Engineer: Which surface of the target does this nanobody cover?

Analyst: A mostly helical face and adjoining loop residues of a YlxR domain-containing protein from Cyanobacteriota. All structures and binding outcomes here are computed, and none is measured.

Engineer: The target sequence is: MEPNFRRCVSCRQAAPKVEFWRIVRVYPSQQVQLDQGMGRSAYLCRQTACLEAAKKKNRLGRSLKAPVPEHIYITLWQRLATS

The starting nanobody is: DVQLVESGGGLVQPGGSLRLSCAASGFTFDLFAVGWFRQAPGKEREFIGGISSAGDVTYYAVSVKGRFTISRDNSKNTLYLQMNSLRPEDTAVYYCAAVLVVPTEGIRRPVYWGQGTLVTVSS

Predicted complex (target, then binder):
């Protein structure tokens, strides 16, 4: 797989990382946030089905090895409706 | 014609309750995730919560969690918002929105909006 490619935590589709939302557990604070930061990362397709599956099965929390705050899901849902 | 029509808004005292409905027509409602936004005077529209197409995953903004309950009835093509323990800061126009769950290749994801219903919380 090319260095720029990642997989969605929900559907496992591989694509260039720019096609995904990035969720990151930042070092050293271990805080989970969207888009920016250095640390363990998970990637999610910018699609309603993938967001629903991720929340239902806690796929982001499993991948990041950290609890995912609700505001992460709220922000992503808002992006689906407004972008 | 696609329509989302909100109803149930009105004037209510602090601490009171209201139940909003959003009636959908002109599209296959159970293929869409749906949610509630609100816009207070002079503020940007705020997403307050949503519910998955099957109704099994819910989302609540921290400002409303524990006070508001989102539900849907796919047999009636209707989304609901039960609002309890209302506060003056809940005063806003409330909008429902629907977002297609299954993406359409090469086409923008359909997003439909209602026209809003006013909720005023005042003594």
């Amino acid at each position: 797989m090319e260095p720029n490619f990642r997989r969605c935590v929900s559907c496992r589709q591989a694509a260039p990382k720019v096609e995904f939302w990035r969720i990151v557990r930042v070092y050293p604070s271990q805080q989970v946030q969207l888009d920016q930061g250095m640390g363990r990362s998970a990637y999610l397709c910018r699609q309603t089905a993938c967001l629903e599956a991720a929340k239902k099965k806690n796929r982001l929390g499993r991948s990041l090895k950290a609890p995912v705050p609700e505001h992460i899901y709220i922000t992503l849902w808002q992006r689906l409706a407004t972008s | 014609d696609v329509q989302l029509v909100e109803s149930g808004g009105g004037l209510v005292q602090p601490g009171g309750s209201l139940r909003l409905s959003c009636a959908a027509s002109g599209f296959t409602f159970d293929l869409f995730a749906v949610g509630w936004f609100r816009q207070a005077p002079g503020k940007e529209r705020e997403f307050i919560g949503g519910i998955s197409s099957a109704g099994d995953v819910t989302y609540y903004a921290v400002s409303v969690k524990g006070r508001f309950t989102i539900s849907r009835d796919n047999s009636k093509n209707t989304l609901y918002l039960q609002m309890n323990s209302l506060r003056p800061e809940d005063t806003a126009v409330y909008y429902c929105a629907a977002v297609l769950v299954v993406p359409t290749e090469g086409i923008r994801r359909p997003v439909y909006w209602g026209q809003g219903t006013l909720v005023t919380v005042s003594s």

How do they meet?

Analyst: Numbering each chain sequentially, the binder's CDR2 lies against target Glu52, Lys55 and Lys56. CDR3 reaches from target Gln47, Thr48 and Ala49 to Leu80 and Ala81. Both loops, along with framework Phe37 and Phe47, meet target Trp77.

Engineer: Binder Leu31, in CDR1, has no lasting contact with the target. With Leu31Ser, would the binder hold on more firmly?

Analyst: Yes, it is predicted to, and this variant becomes the baseline, the best design so far, on which further mutations are made and judged. Serine makes no lasting contact either, so contacts don't explain the gain. A small polar residue may simply suit a position away from the target.

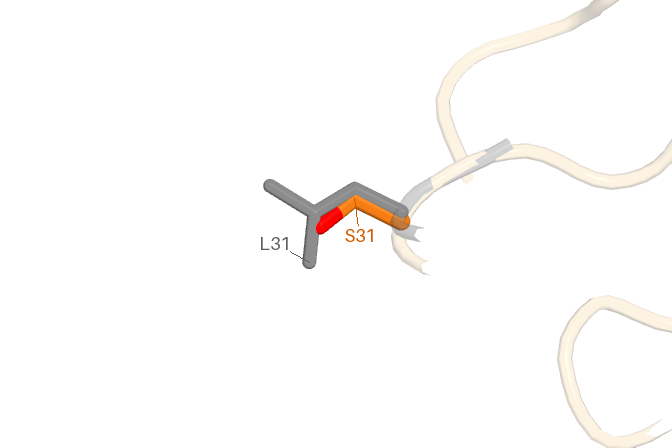
Leu31Ser, with the old side chain gray and the new one orange; target residues, blue in close-ups, are too distant to appear here. Each close-up shows one of several predicted models, with close polar atoms joined by dashes; the text goes by what most predictions agree on, which may be fewer bonds.

Engineer: Binder Pro103, in CDR3, grazes target Gln47. Would Pro103Leu bind less well than the baseline?

Analyst: No, about as well in the prediction, so proline stays. Leucine also just brushes Gln47, suggesting that neither side chain contributes much.

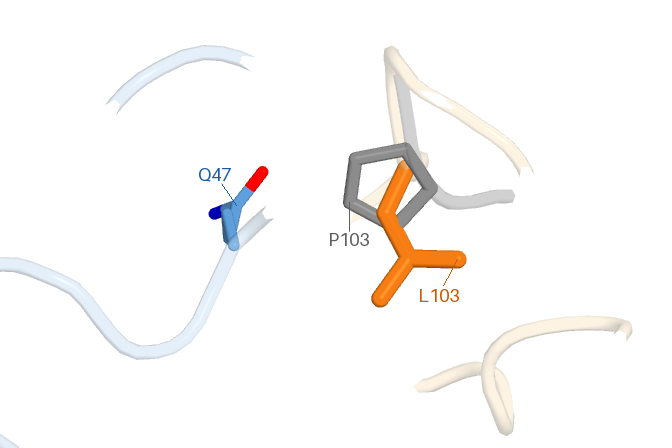
Pro103Leu beside target Gln47.

Engineer: Tyr59, in the binder's CDR2, rests against target Leu51, Lys55, Tyr73 and Trp77. Is binding stronger or weaker with Tyr59Arg?

Analyst: Predicted to be much weaker, with no reliable placement on the target. Arginine probably replaces the ring's packing poorly, and it would bring a positive charge near Lys55.

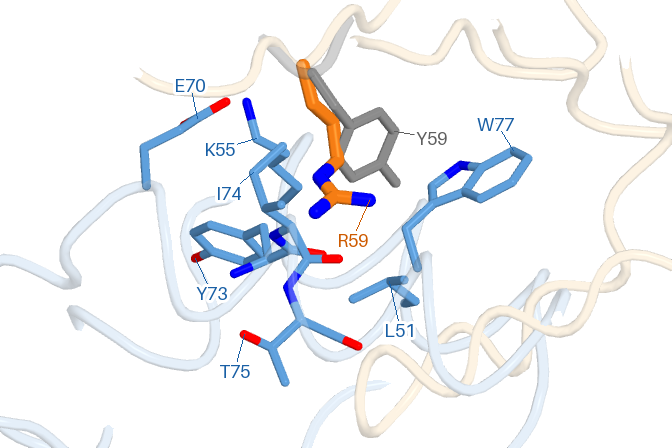
Tyr59Arg overlaid on the baseline pose, with target Leu51, Lys55, Tyr73 and Trp77.

Engineer: Binder Val57, also in CDR2, lies against target Lys55 and Lys56. Any binding benefit from Val57Phe?

Analyst: None. It is a large predicted liability, and the binding arrangement becomes uncertain. A compact valine can nestle against the lysines' hydrocarbon stems, where a phenyl ring may not fit.

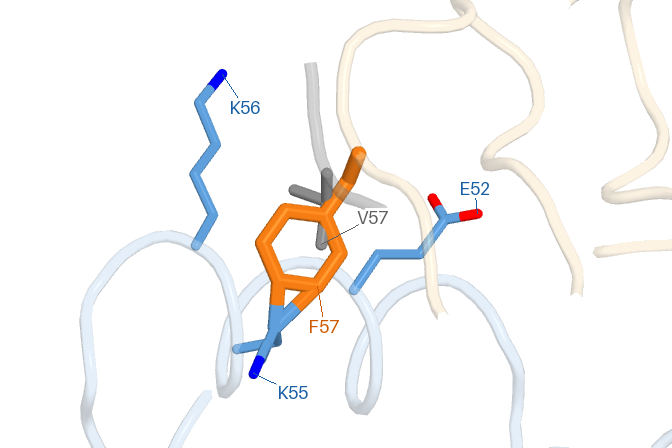
Val57Phe with target Glu52, Lys55 and Lys56.

Engineer: In CDR3, binder Val101 touches target Thr48 and Ala49 and shares a backbone hydrogen bond with Ala49. Would Val101Tyr give a firmer hold?

Analyst: No, the modelled hold is far weaker. Tyrosine keeps that bond, makes a backbone hydrogen bond to Thr48, and leans on target Ala49 and Glu52. Those contacts don't explain so large a drop, though the ring may be awkward to accommodate where valine sits against Thr48.

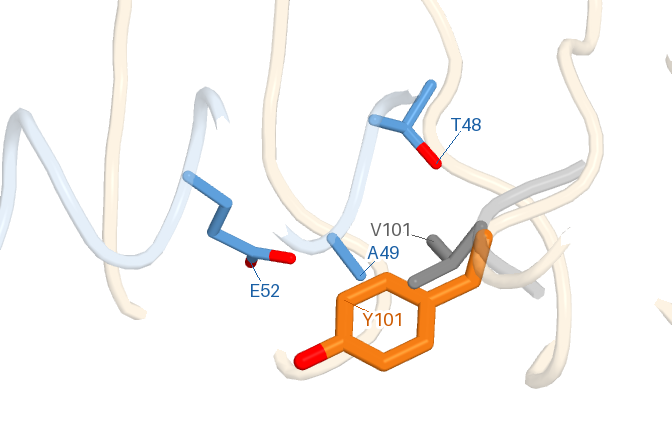
Val101Tyr with target Thr48, Ala49 and Glu52.

Engineer: In the binder's CDR1, Ala33 skims target Thr48, Glu52 and Trp77, while Val34 just reaches Trp77. Would Ala33Ser/Val34Met bind less well?

Analyst: Yes, far less well by prediction, and no dependable complex emerges. Position 34 usually points into a nanobody's core, so methionine might shift the loop, but the two effects can't be separated.

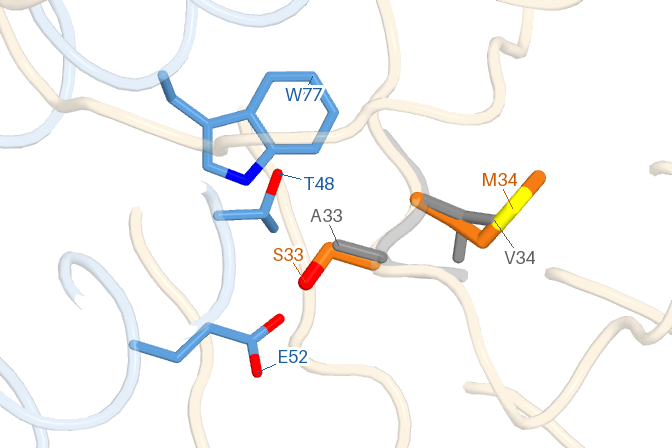
Ala33Ser/Val34Met superimposed on the baseline pose, with target Thr48, Glu52 and Trp77.

Engineer: Ala33Gln/Val101Leu changes that same lightly touching alanine and the valine against target Thr48 and Ala49. Stronger or weaker?

Analyst: Much weaker, as computed, with no trustworthy pose. Both side chains grow near target Thr48, so crowding is plausible, but either mutation could be responsible.

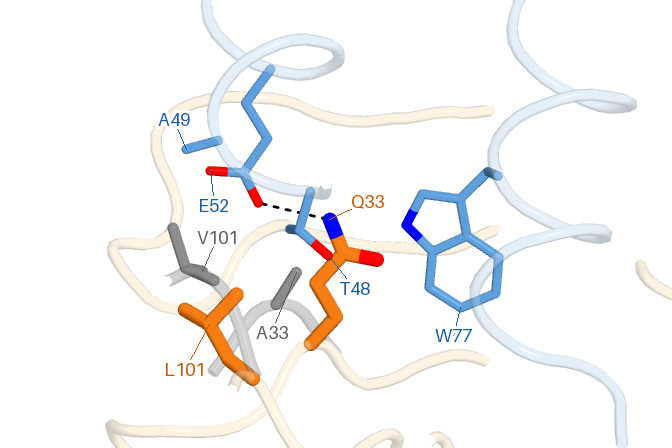
Ala33Gln/Val101Leu with target Thr48, Ala49, Glu52 and Trp77.

Engineer: At those two binder positions beside target Thr48, is there any benefit from Ala33Ser/Val101Tyr?

Analyst: None, and the predicted penalty is large. Ser33 hydrogen-bonds to target Glu52, while Tyr101 makes the same contacts as it does alone. The tyrosine could account for the loss, and the serine's new bond doesn't rescue it.

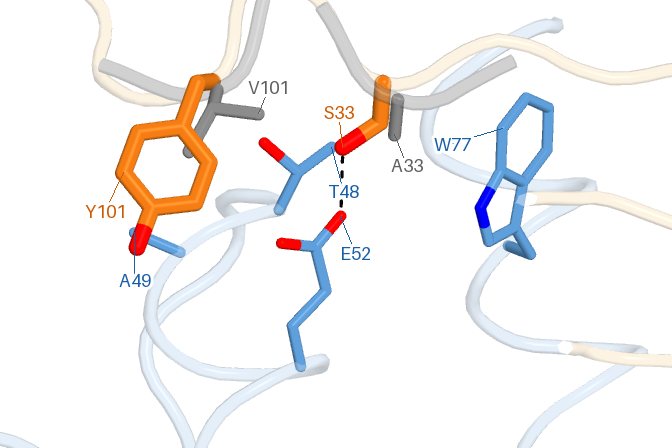
Ala33Ser/Val101Tyr with target Thr48, Ala49, Glu52 and Trp77.

Engineer: Binder Asp30, in CDR1, has no persistent target contact, and Ala33 has only its glancing ones. Would Asp30Ser/Ala33Met hold more firmly?

Analyst: Yes, more firmly in the prediction, and both mutations join Leu31Ser in the baseline. Ser30 stays out of contact, while Met33 settles against target Thr48, Glu52, Trp77 and Leu80. Target Glu52 also gains a hydrogen bond from binder Ser53 and contact with Val101, although binder Trp113 leaves target Ala81. Flexible methionine probably fills space that alanine leaves empty, but no variant isolates its effect.

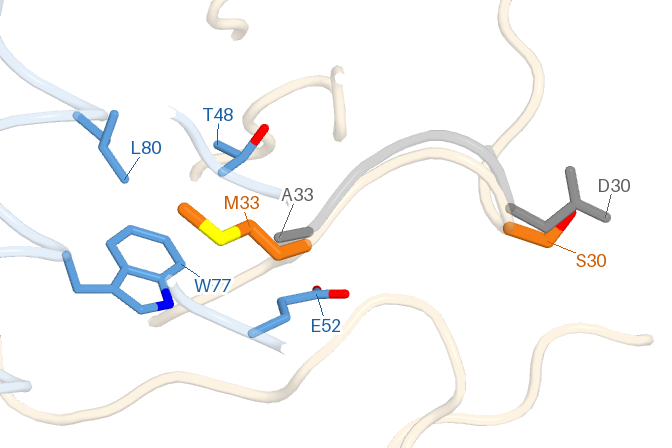
Asp30Ser/Ala33Met with target Thr48, Glu52, Trp77 and Leu80.

Engineer: Binder Asp56, in CDR2, lies against target Lys56 in a salt bridge. Binder Val102, in CDR3, touches target Gln47 and makes backbone hydrogen bonds with Thr48 and Ala49. Would Asp56Tyr/Val102Leu bind less well?

Analyst: Yes, it is expected to bind far less well. Tyr56 has no stable contact, Leu102 only grazes Thr48, and binder Val101 loses target Glu52. Removing the charge pair is a plausible cause, though the CDR3 change may contribute.

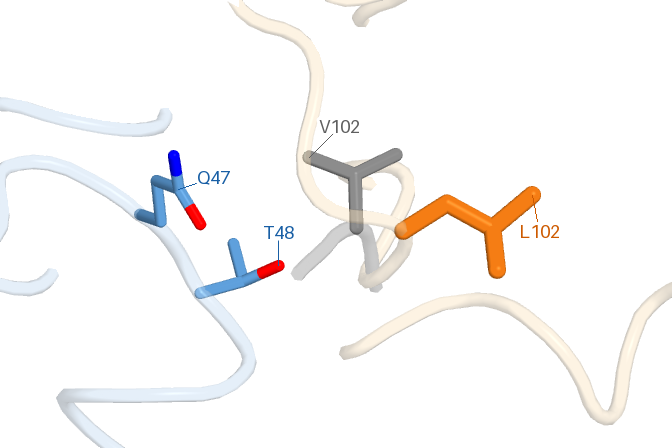
The Val102Leu mutation with target Gln47 and Thr48.

Engineer: Binder Tyr59 now sits against target Lys55, Tyr73 and Trp77. Is Tyr59Ala stronger or weaker?

Analyst: Weaker, by prediction. Alanine touches target Lys55, Glu70 and Ile74, but neither aromatic residue. Binder Phe37 and Val99 also lose target Trp77, and binder Arg109 loses its hydrogen bond to target Leu80. Phe37 gains target Thr82 and binder Lys65 forms a salt bridge with target Glu70, apparently without compensating. The ring may help organize the packing around Trp77.

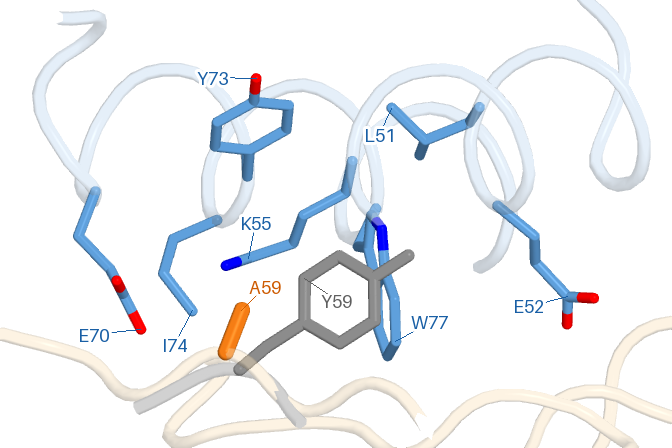
Tyr59Ala with target Lys55, Glu70, Tyr73, Ile74 and Trp77.

Engineer: Ser53, in the binder's CDR2, hydrogen-bonds to target Glu52 through both backbone and side chain. Any benefit from Ser53Arg?

Analyst: No predicted benefit and no harm, so serine stays. Arginine keeps the backbone bond, forms a salt bridge with Glu52, and lies along it and target Thr48 and Ala49. Binder Val101 gains target Gln47 and takes over backbone bonding to Thr48 from binder Leu100, but stops packing against Thr48, while binder Phe37 loses target Ala81. The gains and losses seem to cancel.

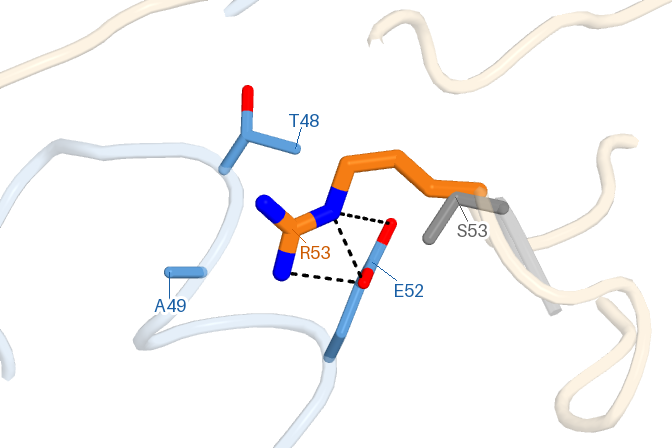
Ser53Arg with target Thr48, Ala49 and Glu52.

Engineer: Binder Gly50, in CDR2, is in faint contact with target Trp77. Would Gly50Trp tighten the hold?

Analyst: No, the predicted hold is far weaker, without a convincing bound arrangement. There is probably too little room here for an indole ring.

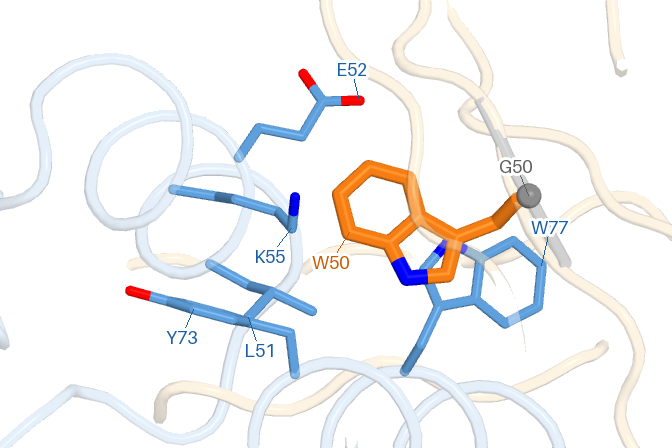
Gly50Trp overlaid on the baseline pose, with target Leu51, Glu52, Lys55, Tyr73 and Trp77.

Engineer: Binder Thr58, in CDR2, makes a backbone hydrogen bond to target Lys55, and Ile107, in CDR3, brushes target Gln47. Would Thr58Ala/Ile107Phe bind less well?

Analyst: Yes, much less well as modelled. Ala58 loses the bond and merely skims target Lys55 and Glu70, and Phe107 finds no regular contact, though binder Lys65 gains a salt bridge with Glu70. Threonine's branched side chain may hold the backbone in position for bonding, but neither mutation is tested alone.

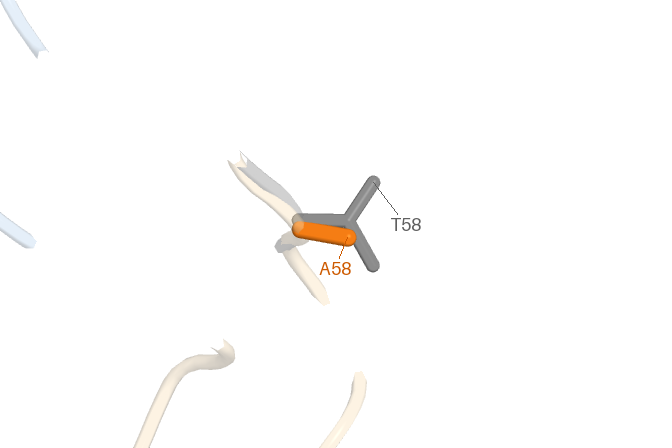
The Thr58Ala mutation, with no target residue near enough to show.

Engineer: Tyr59Leu puts an aliphatic side chain where the binder's ring meets target Lys55, Tyr73 and Trp77. Stronger or weaker?

Analyst: Far weaker in the prediction. Leucine still reaches all three, plus target Glu70, but binder Thr58 loses its backbone bond to Lys55. Since the smaller alanine costs less, hydrophobic bulk seems insufficient, and tyrosine's flat shape may be what fits.

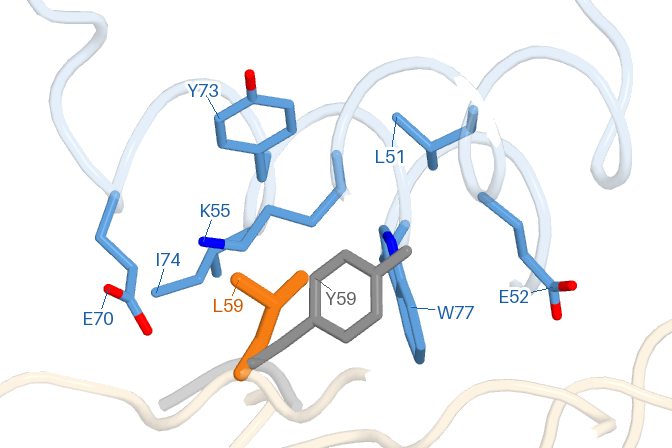
Tyr59Leu with target Lys55, Glu70, Tyr73 and Trp77.

Engineer: In the binder's CDR3, Val102 touches target Gln47 and bonds through its backbone to Thr48 and Ala49, while Pro110 has no sustained contact. Any benefit from Val102Gln/Pro110Glu?

Analyst: Yes, a predicted benefit, and both enter the baseline. Neither new residue keeps a steady contact. Binder Val101 instead gains target Gln47 and backbone hydrogen bonds with Thr48, giving up its packing against Ala49. Binder Leu100 loses its bond to Thr48, and Phe37 loses target Ala81. The loop may settle more favorably, but Ser53Arg produces a similar shift without a gain, so contacts don't fully explain this, and neither mutation can take sole credit.

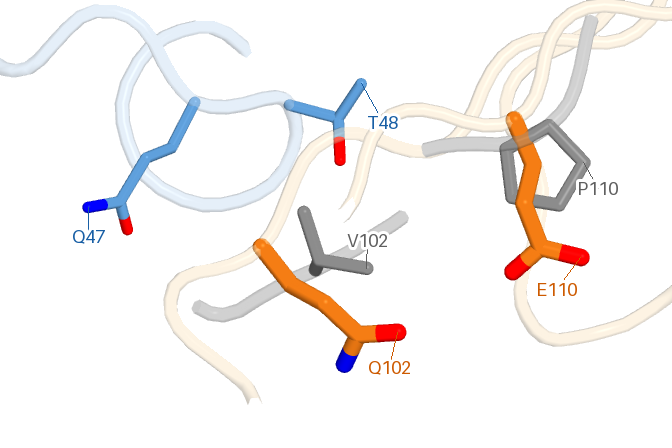
Val102Gln/Pro110Glu with target Gln47 and Thr48.

Engineer: Binder Gly50 just reaches target Trp77, and Val99, in CDR3, rests against target Trp77, Leu80 and Ala81. Would Gly50Arg/Val99Leu hold more firmly?

Analyst: No, far less firmly by prediction, and its placement is unresolved. Both mutations add bulk near Trp77, and arginine may also bury a charge, so either could be at fault.

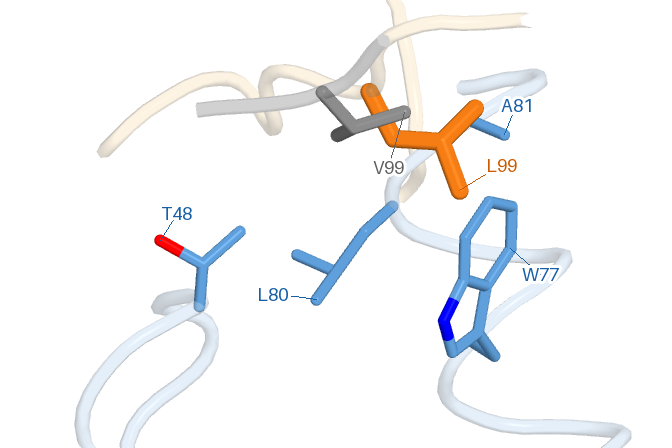
The Val99Leu mutation, with the variant overlaid on the baseline pose, beside target Thr48, Trp77, Leu80 and Ala81.

Engineer: Which design comes out best overall?

Analyst: Asp30Ser/Leu31Ser/Ala33Met/Val102Gln/Pro110Glu. It is predicted to bind far better than the start, with a confidently modelled interface. Its sequence is: DVQLVESGGGLVQPGGSLRLSCAASGFTFSSFMVGWFRQAPGKEREFIGGISSAGDVTYYAVSVKGRFTISRDNSKNTLYLQMNSLRPEDTAVYYCAAVLVQPTEGIRREVYWGQGTLVTVSS

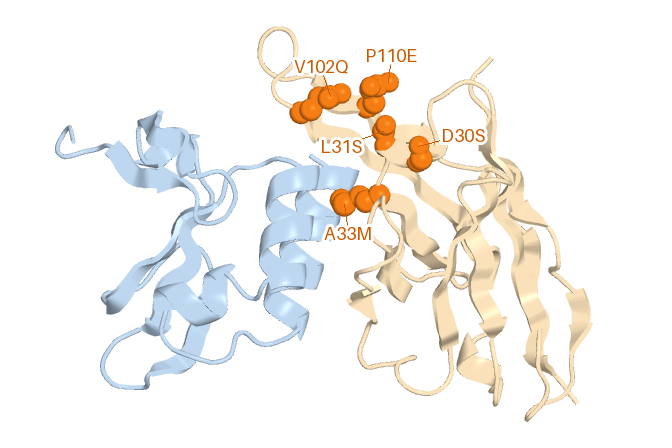
The final complex, with the target pale blue, the binder pale orange and the side chains that differ from the start as orange spheres.

Engineer: What does this target want from a binder?

Analyst: The predictions favor closely fitted hydrophobic packing around target Trp77, supplied by binder Met33, Phe37, Phe47, Tyr59 and Val99. Tyrosine at 59 has the clearest support, outranking arginine, alanine and leucine. A long, flexible, nonpolar residue at 33 also looks useful, though that evidence comes from a paired change.

In CDR2, they favor a compact Val57 against target Lys55 and Lys56. Less certainly, they favor an acidic Asp56 paired with Lys56 and a Thr58 that preserves the backbone bond to Lys55. In CDR3, they favor a small, branched Val101, with backbone bonding to target Thr48 or Ala49. Polar residues suit binder positions 30, 31, 102 and 110 without steady target contact, though only 31 is tested alone. Binder position 53 tolerates arginine, and 103 tolerates leucine.

They argue against large aromatic rings at binder positions 50, 57 and 101, and against assuming that an extra hydrogen bond or salt bridge will make up for disturbed packing.